This site on flavodoxin asked a nanobody to handle two kinds of chemistry at once: polar loops offering hydroxyls, amides and backbone groups, and neighbouring helices rich in methionine, leucine and aromatic residues. Covering nonpolar surface generally pays, whereas burying polar groups costs energy unless they find hydrogen-bond partners.

Target sequence: MHVLVGYATAHGSTRGVAERLAATLDRAGLKTDIRPLEAVDDADAYGAFVLGSAVHNQSWLDPAKGFVRDDLELLGSRPVWLFSVGMPGALRGPWRRMGPLEAPAILRSLPAGLSYRSHELFSGVILREHLPFGGRVGFRLMGGRYGDYRDWSAIAGWASRIATELVRT

Starting nanobody: EVQLVESGGGLVQAGGSLRLFCAASGFTSSLDVMAWLRQAPGKRREWVALITNSRIIGYAKSVKDRFTISRDNAKNTVSLQMNSLKPEDTAIYFCAKLEFSEGSLDVSWGQGTQVTVSS

Modelled complex:
């Protein structure tokens, strides 16, 4: 089984998530490629897909949406898992309840008819230089703190479940 | 593009009530978090209330039990009912839409509406 871990990223934290996913699948004995989705030449070469994107305005980035759209029929015939990288771990107080609500909106932004086994929303890295001025003001007013919110055990755990499913065949 | 237009500001006597409205175009997502903030003369902007599409609501301590935020998804409006107004509630009130993404937060702000509470 040759697995593609494909990603699109704005600031690089999604690449780091994809790298951990791919490393976990590789340690489980799966032949695993990791690629930016805009650099995938032949999707038909892979038997299974782990696809993800940074989230922007409640949607995947355009390269990731484009890949799904362009390969929709192929993806419908193969095992597919989805991940998104957003900011739920950086939220505090009453704002923490916003994080889980992001996933349904993200999924609605993807091409209709996409078949997938599961979707996970992970937290990424939030740095001051990545926010526009209004966003910095808003983030500070919410009591937010900059930092790396990636939960590496959750990321690896999800990839282990994928590997278990693919090894069973 | 999201556009936010506030209305309903004005002059009111202490102890009175006022209802602010925010009309938002482009409402399409369950992740739409709408908020009211305010800025009094010479002070920093502060958040007042928030409401999610699933109607999770939060208030600043200074306005809890006096202000009520609500949303009407059919009309794409968010409102702030302000009761028992005090002179310290005098401020420009801003409507905001918050959008969360990887490593970022984008905030769309309205132009604001003036609320003046006289003694």
């Amino acid at each position: 089984m040759h697995v593609l871990v494909g990603y699109a990223t704005a600031h690089g934290s999604t690449r780091g998530v994809a790298e951990r996913l791919a490393a976990t699948l590789d340690r489980a004995g799966l032949k695993t490629d990791i690629r930016p989705l805009e650099a995938v030449d032949d999707a038909d070469a892979y038997g299974a897909f782990v696809l993800g994107s940074a989230v922007h305005n409640q949607s995947w980035l355009d390269p990731a949406k484009g890949f799904v759209r362009d390969d929709l029929e192929l993806l419908g015939s193969r095992p597919v898992w989805l991940f998104s990288v957003g900011m739920p771990g950086a939220l505090r107080g009453p704002w923490r309840r916003m994080g889980p609500l992001e996933a349904p909106a993200i999924l609605r932004s993807l091409p209709a008819g996409l078949s997938y086994r599961s979707h996970e929303l992970f937290s990424g890295v939030i740095l001051r230089e990545h926010l526009p001025f209004g966003g910095r003001v808003g983030f500070r007013l919410m009591g937010g703190r900059y930092g790396d919110y990636r939960d590496w055990s959750a990321i690896a755990g999800w990839a282990s479940r994928i590997a278990t499913e693919l090894v069973r065949t | 593009e999201v556009q936010l237009v506030e209305s309903g500001g004005g002059l009111v006597q202490a102890g009175g009530s006022l209802r602010l409205f925010c009309a938002a175009s482009g409402f399409t997502s369950s992740l739409d978090v709408m908020a009211w903030l305010r800025q009094a003369p010479g002070k920093r902007r502060e958040w007042v209330a928030l409401i999610t599409n699933s109607r999770i609501i939060g208030y600043a301590k200074s306005v809890k039990d006096r202000f009520t935020i609500s949303r009407d998804n059919a009309k794409n409006t968010v409102s702030l009912q302000m009761n028992s107004l005090k002179p310290e509630d005098t401020a420009i009130y801003f409507c905001a839409k918050l959008e969360f993404s990887e490593g970022s937060l984008d905030v769309s702000w309205g132009q604001g509406t003036q609320v003046t509470v006289s003694s």

Numbering runs sequentially along each chain, not by an antibody scheme. Every structure here was predicted, and every binding outcome was computed from those models rather than measured.

## Round 1: S104G

Relative to the starting design, S104G lowered predicted affinity. The binder's S104, in CDR3, had hydrogen-bonded to the backbone of target H130, and the glycine variant could not be placed reliably. Losing the hydroxyl and loosening the loop may both have mattered in this background.

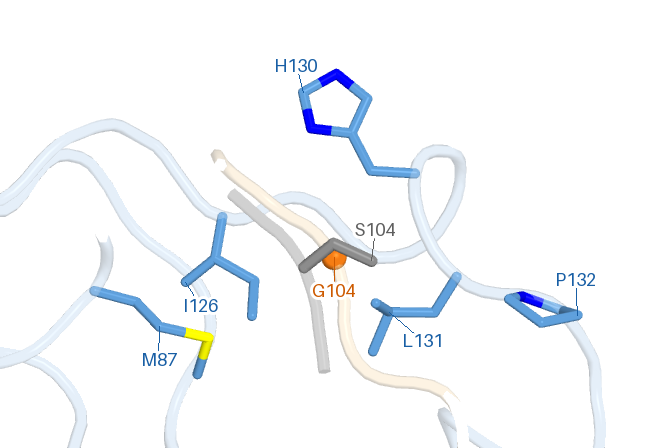
S104G near target H130, L131 and P132, with the old side chain gray, the new one orange and target residues blue. In every panel, a dashed line is a polar contact in that particular model; the description keeps to bonds found in a majority of the models.

## Round 2: G58H

The G58H variant showed better predicted binding. Glycine at this CDR2 position had made no consistent contact, while histidine lay against target P94. A flat ring suits proline's nonpolar surface, which plausibly explained the gain. This became the running best.

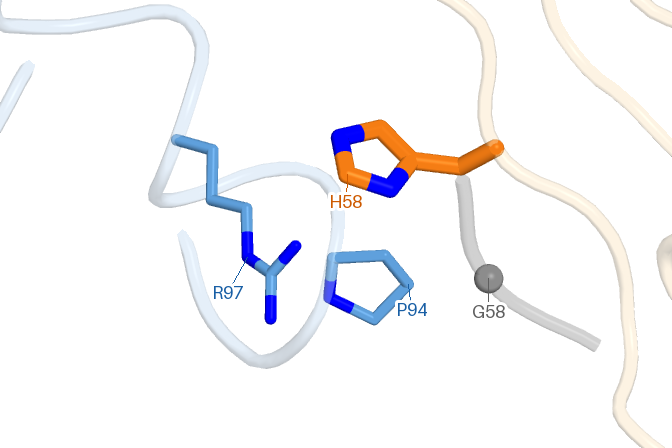
G58H beside target P94 and R97.

## Round 3: S104G

Modelled binding deteriorated sharply after S104G, now made on top of G58H. Serine's hydrogen bond to the target H130 backbone was again given up, and no dependable pose emerged. At this stage, that bond seemed to help position CDR3.

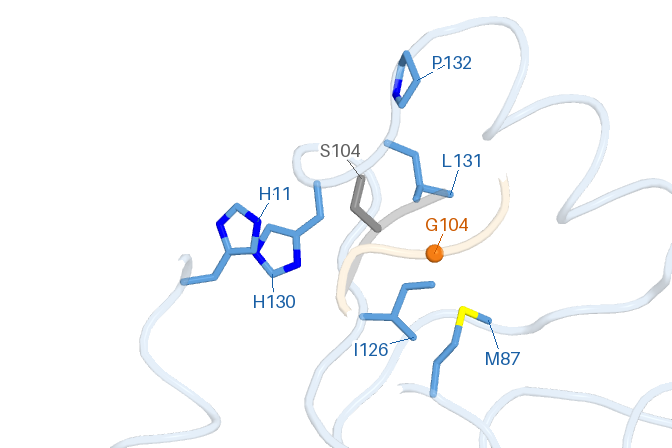
S104G with target H11, I126, H130 and L131.

## Round 4: H58D+E99R

With H58D+E99R, the nanobody was predicted to bind far less readily. Its H58 had rested on target P94, while E99 in CDR3 only grazed target N57. The variant's placement was uncertain. Replacing a ring with a carboxylate beside proline could have been costly, but the two changes were not separated.

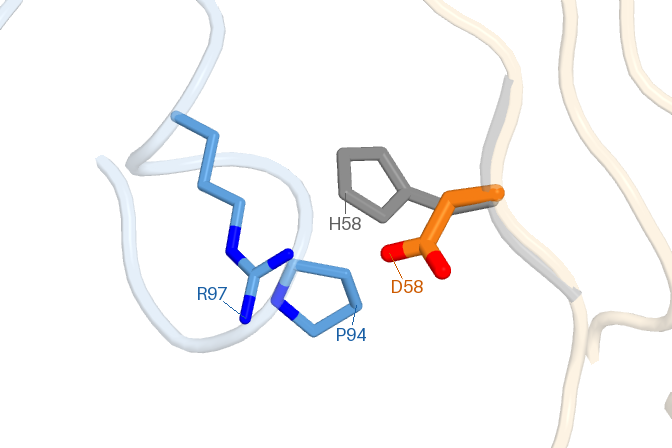
H58D laid onto the earlier design's pose, near target P94 and R97.

## Round 5: E102W

Against the running best, E102W greatly lowered predicted affinity. The binder's E102, in CDR3, had hydrogen-bonded to target T9, S13 and T14 and to the backbone of A10, S13 and T14. It also touched target A54 and paired backbone to backbone with V55. Such a cluster of hydroxyls and amides suits a carboxylate. Tryptophan, which gave no trustworthy pose, probably matched neither its size nor its polarity.

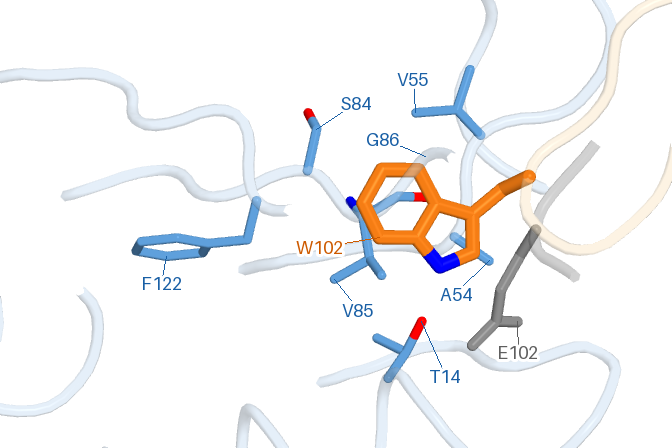
E102W overlaid on the earlier design's pose, among target T14, A54, V55 and V85.

## Round 6: E102H

The E102H variant showed much poorer computed binding and no well-defined position on the target. Histidine is smaller than tryptophan and can form hydrogen bonds, but it presumably could not replace two charged oxygens accepting several at once around target S13 and T14.

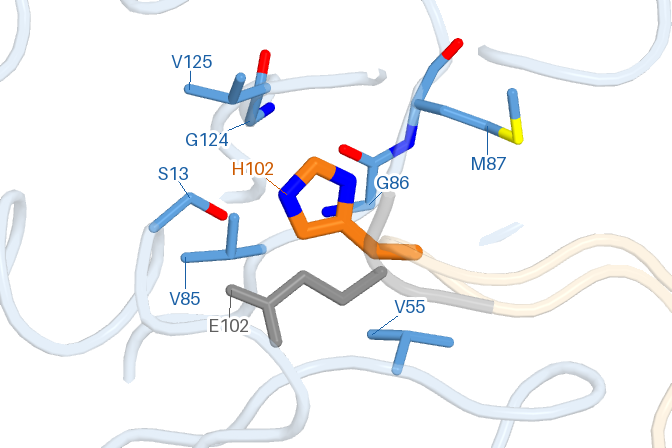
E102H overlaid on the earlier design's pose, near target S13, V55 and V85.

## Round 7: L105R

Predicted binding deteriorated severely after L105R. The CDR3 leucine had leaned against target F139, a natural pairing of hydrophobic side chains. The variant could not be positioned with confidence, so the likely cost, a charge pressed onto nonpolar surface, remained an inference.

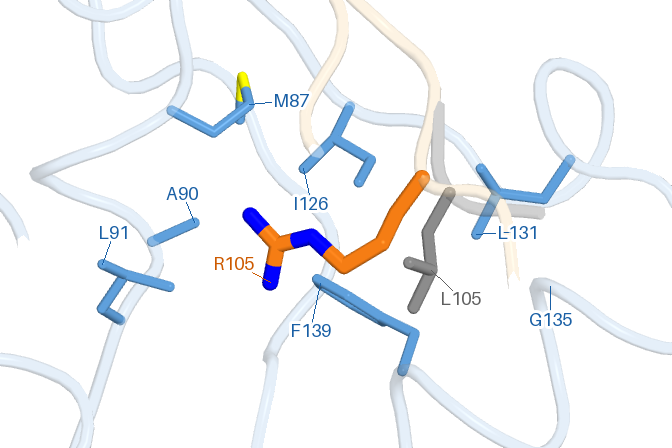
L105R among target L91, L131, G135 and F139.

## Round 8: E102D

Carrying E102D, the nanobody was expected to bind less readily. Its pose was unresolved, although the drop was smaller than with tryptophan or histidine. Aspartate keeps the charge but is one methylene shorter, suggesting that reach toward target T9, S13 and T14 mattered too.

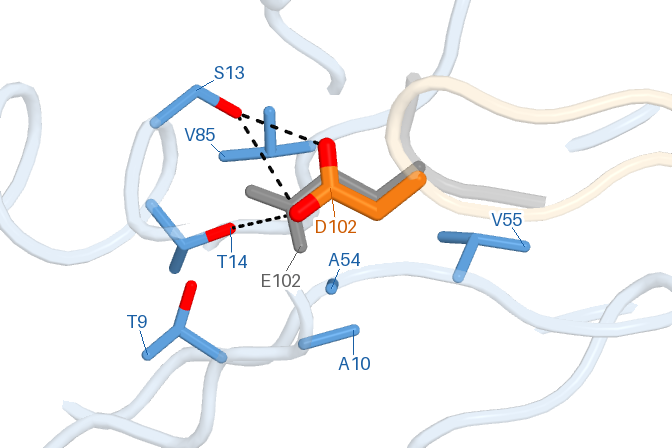
E102D with target T9, A10, S13 and T14.

## Round 9: D32I+E102Y

Compared with the running best, D32I+E102Y cut predicted affinity steeply. The binder's D32, in CDR1, had contacted target N57, and its E102 had occupied the polar pocket. No reliable complex was obtained. Losing the glutamate could have been enough, leaving the effect of isoleucine unknown.

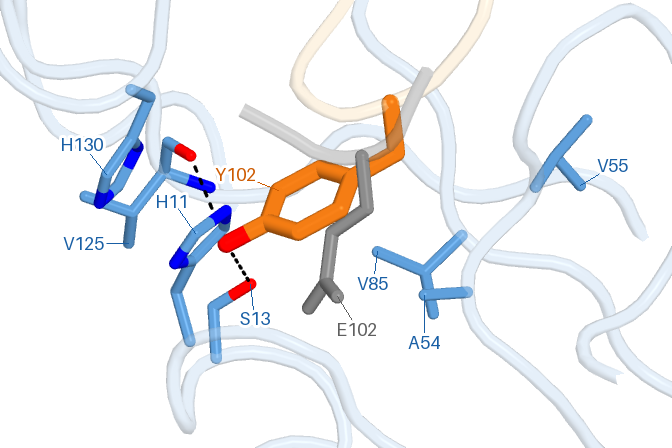
E102Y near target H11, S13, V55 and H130.

## Round 10: E99S

The E99S variant showed poorer modelled binding. Glutamate had only brushed target N57, and the serine variant had no clear pose, so the contacts did not explain the loss.

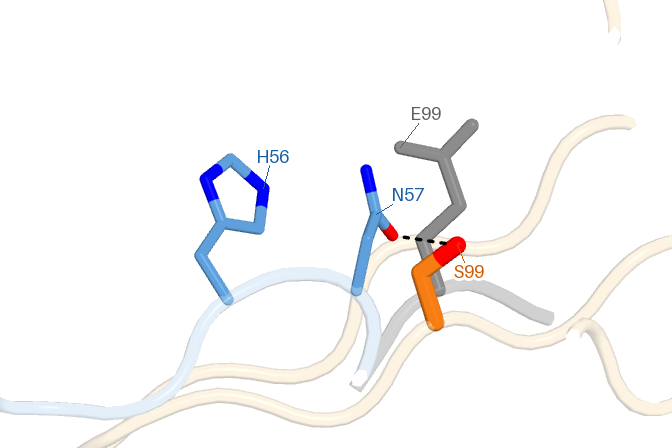
E99S beside target H56 and N57.

## Round 11: L98V+E99N

Predicted binding remained comparable after L98V+E99N. In CDR3, valine preserved leucine's contact with target M142, and asparagine sat more fully against target N57 than glutamate had. The pair appeared tolerated, though opposing effects could have cancelled. The running best still carried only G58H.

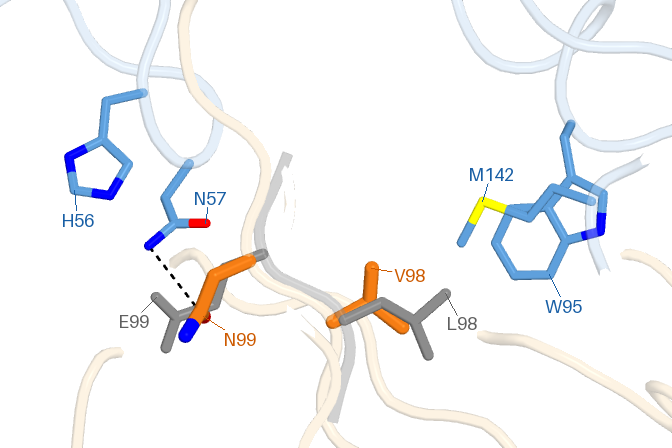
L98V+E99N with target H56, N57, W95 and M142.

## Round 12: A35Y+E102D

With A35Y+E102D, the nanobody was predicted to bind much less readily. Its A35, at the end of CDR1, had lacked a stable target contact, and the variant's pose was indeterminate. Since E102D alone had cost less, the bulky tyrosine probably added a penalty, perhaps by crowding the nanobody's own residues.

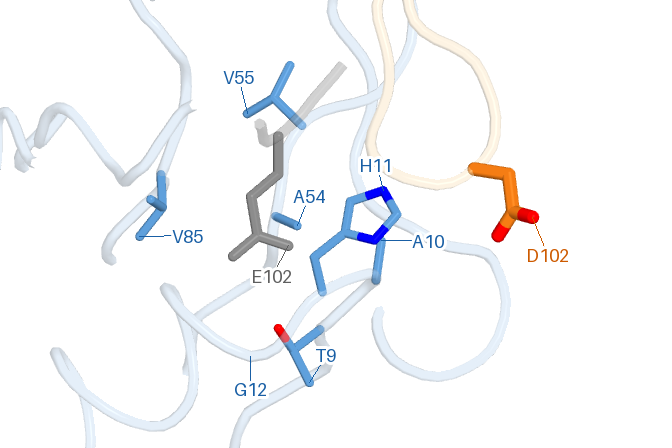
E102D laid onto the earlier design's pose, near target T9, A10, H11 and G12.

## Round 13: L98G+F100L

From the baseline of the running best, L98G+F100L strongly reduced computed affinity. The binder's L98 had touched target M142. Its F100 had nestled among target M87, M98 and M142 while hydrogen-bonding through its backbone to N57. Flexible methionines fit well around an aromatic ring. Shrinking both side chains left no convincing pose and probably underfilled this patch, though neither change was tested alone.

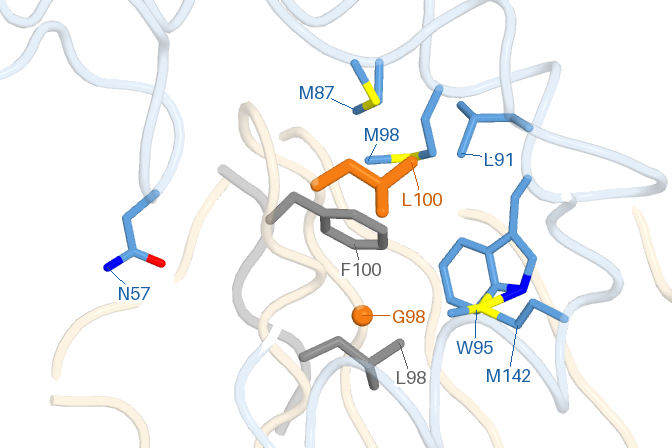
L98G+F100L among target N57, M87, M98 and M142.

## Round 14: T52F

The T52F variant showed better predicted binding. Threonine in CDR2 had contacted target M98, whereas phenylalanine reached target Q58 and L101. The larger ring likely covered more of the helix's nonpolar surface. T52F joined G58H in the running best.

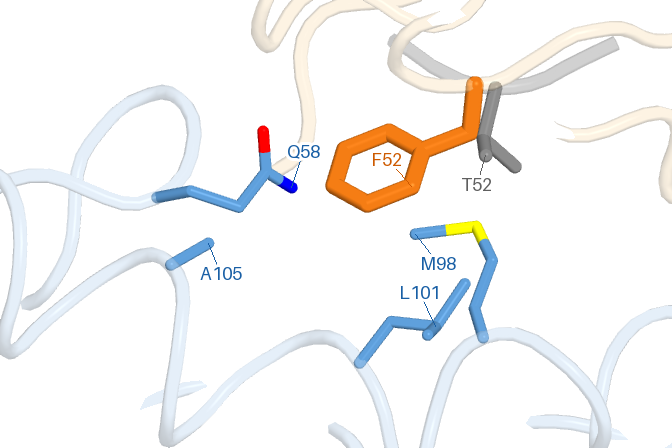
T52F with target Q58, M98, L101 and A105.

## Round 15: M34F+E99R

Modelled binding improved greatly after M34F+E99R. Arginine packed against target N57 and hydrogen-bonded to it, where glutamate had hardly reached; its long side chain carries donors suited to an amide oxygen. Binder position 34, in CDR1, made no lasting target contact before or after, so any effect there was probably indirect.

The pose also shifted. Binder S29 gained a hydrogen bond to target Q58, and binder L31 and V33 gained contacts with target L101 and W95, respectively. Binder W47 left target W95, H58 left target P94, and F100 lost its backbone pairing with target N57. The gain could not be assigned to either change alone, but arginine was evidently acceptable here, unlike in combination with H58D on the earlier design. Both changes were carried forward.

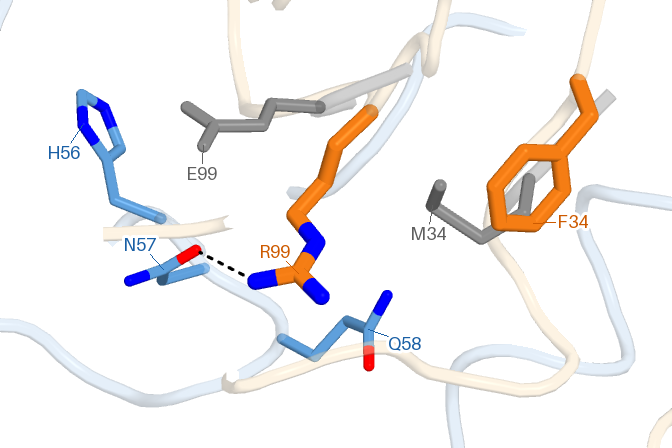
M34F+E99R with target H56, N57 and Q58.

## Round 16: S104G+D106E

Given S104G+D106E, the nanobody was predicted to bind more readily. By now its S104 merely skimmed target H130 and L131, as glycine then did, so there was no serine hydrogen bond to lose. That may explain the contrast with rounds 1 and 3. Further along CDR3, E106 lightly touched target N57, where aspartate had made no regular contact, and L105 lost its contact with target F139. These differences did not clearly account for the gain. The pair was kept.

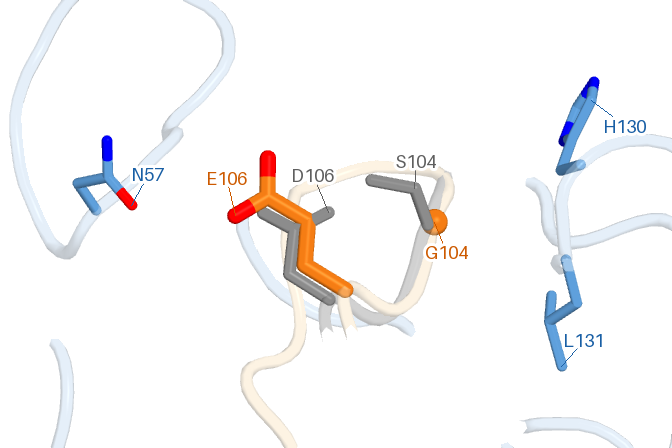
S104G+D106E near target N57, H130 and L131.

## Round 17: G104A

Relative to the running best, G104A lowered predicted affinity. Glycine had grazed target H130 and L131, and alanine grazed only H130. Such faint contacts explained little, though the loop may have adopted a shape more comfortable for glycine. Alanine was not retained.

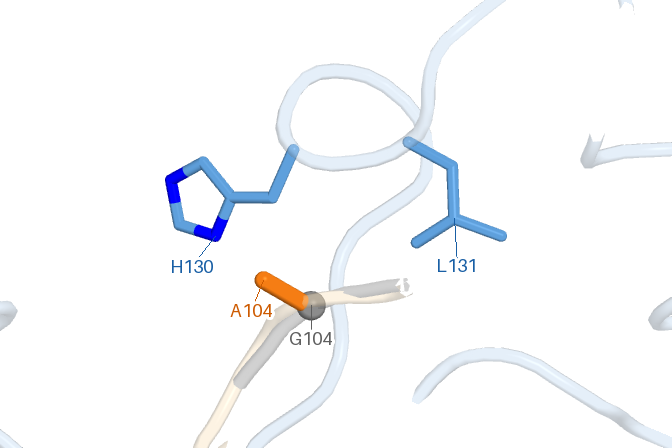
G104A beside target H130 and L131.

## The overall best

The best design came from round 16 and carried M34F+T52F+G58H+E99R+S104G+D106E. Its predicted binding was far better than the start's, with a confidently modelled interface.

Final sequence: EVQLVESGGGLVQAGGSLRLFCAASGFTSSLDVFAWLRQAPGKRREWVALIFNSRIIHYAKSVKDRFTISRDNAKNTVSLQMNSLKPEDTAIYFCAKLRFSEGGLEVSWGQGTQVTVSS

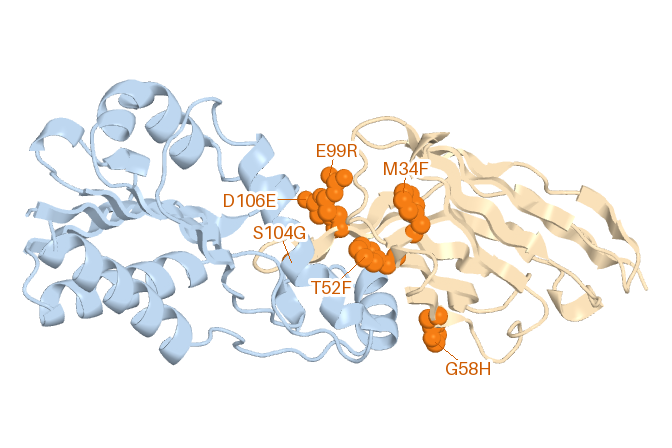
The whole final complex, with the target pale blue, the binder pale orange and side chains differing from the start as orange spheres.

For this target, the predictions favored glutamate at binder position 102, apparently for both charge and reach into the pocket around target S13. They also favored broad hydrophobic coverage: binder F100 among target M87, M98 and M142, a nonpolar residue at binder 98, and L105 beside target L131 and G135. In CDR2 they preferred rings, with F52 ending up against target W95, M98 and L101, and H58 against target L141. Binder R99, bonded to target N57, was favored together with F34.

The predictions argued against shortening the binder's E102 or replacing it with a ring, putting arginine at 105 or serine at 99, and trimming 98 and 100 together. Glycine at binder 104 was favored only alongside E106, once serine's hydrogen bond had gone, so that choice depended on the pose and the surrounding sequence.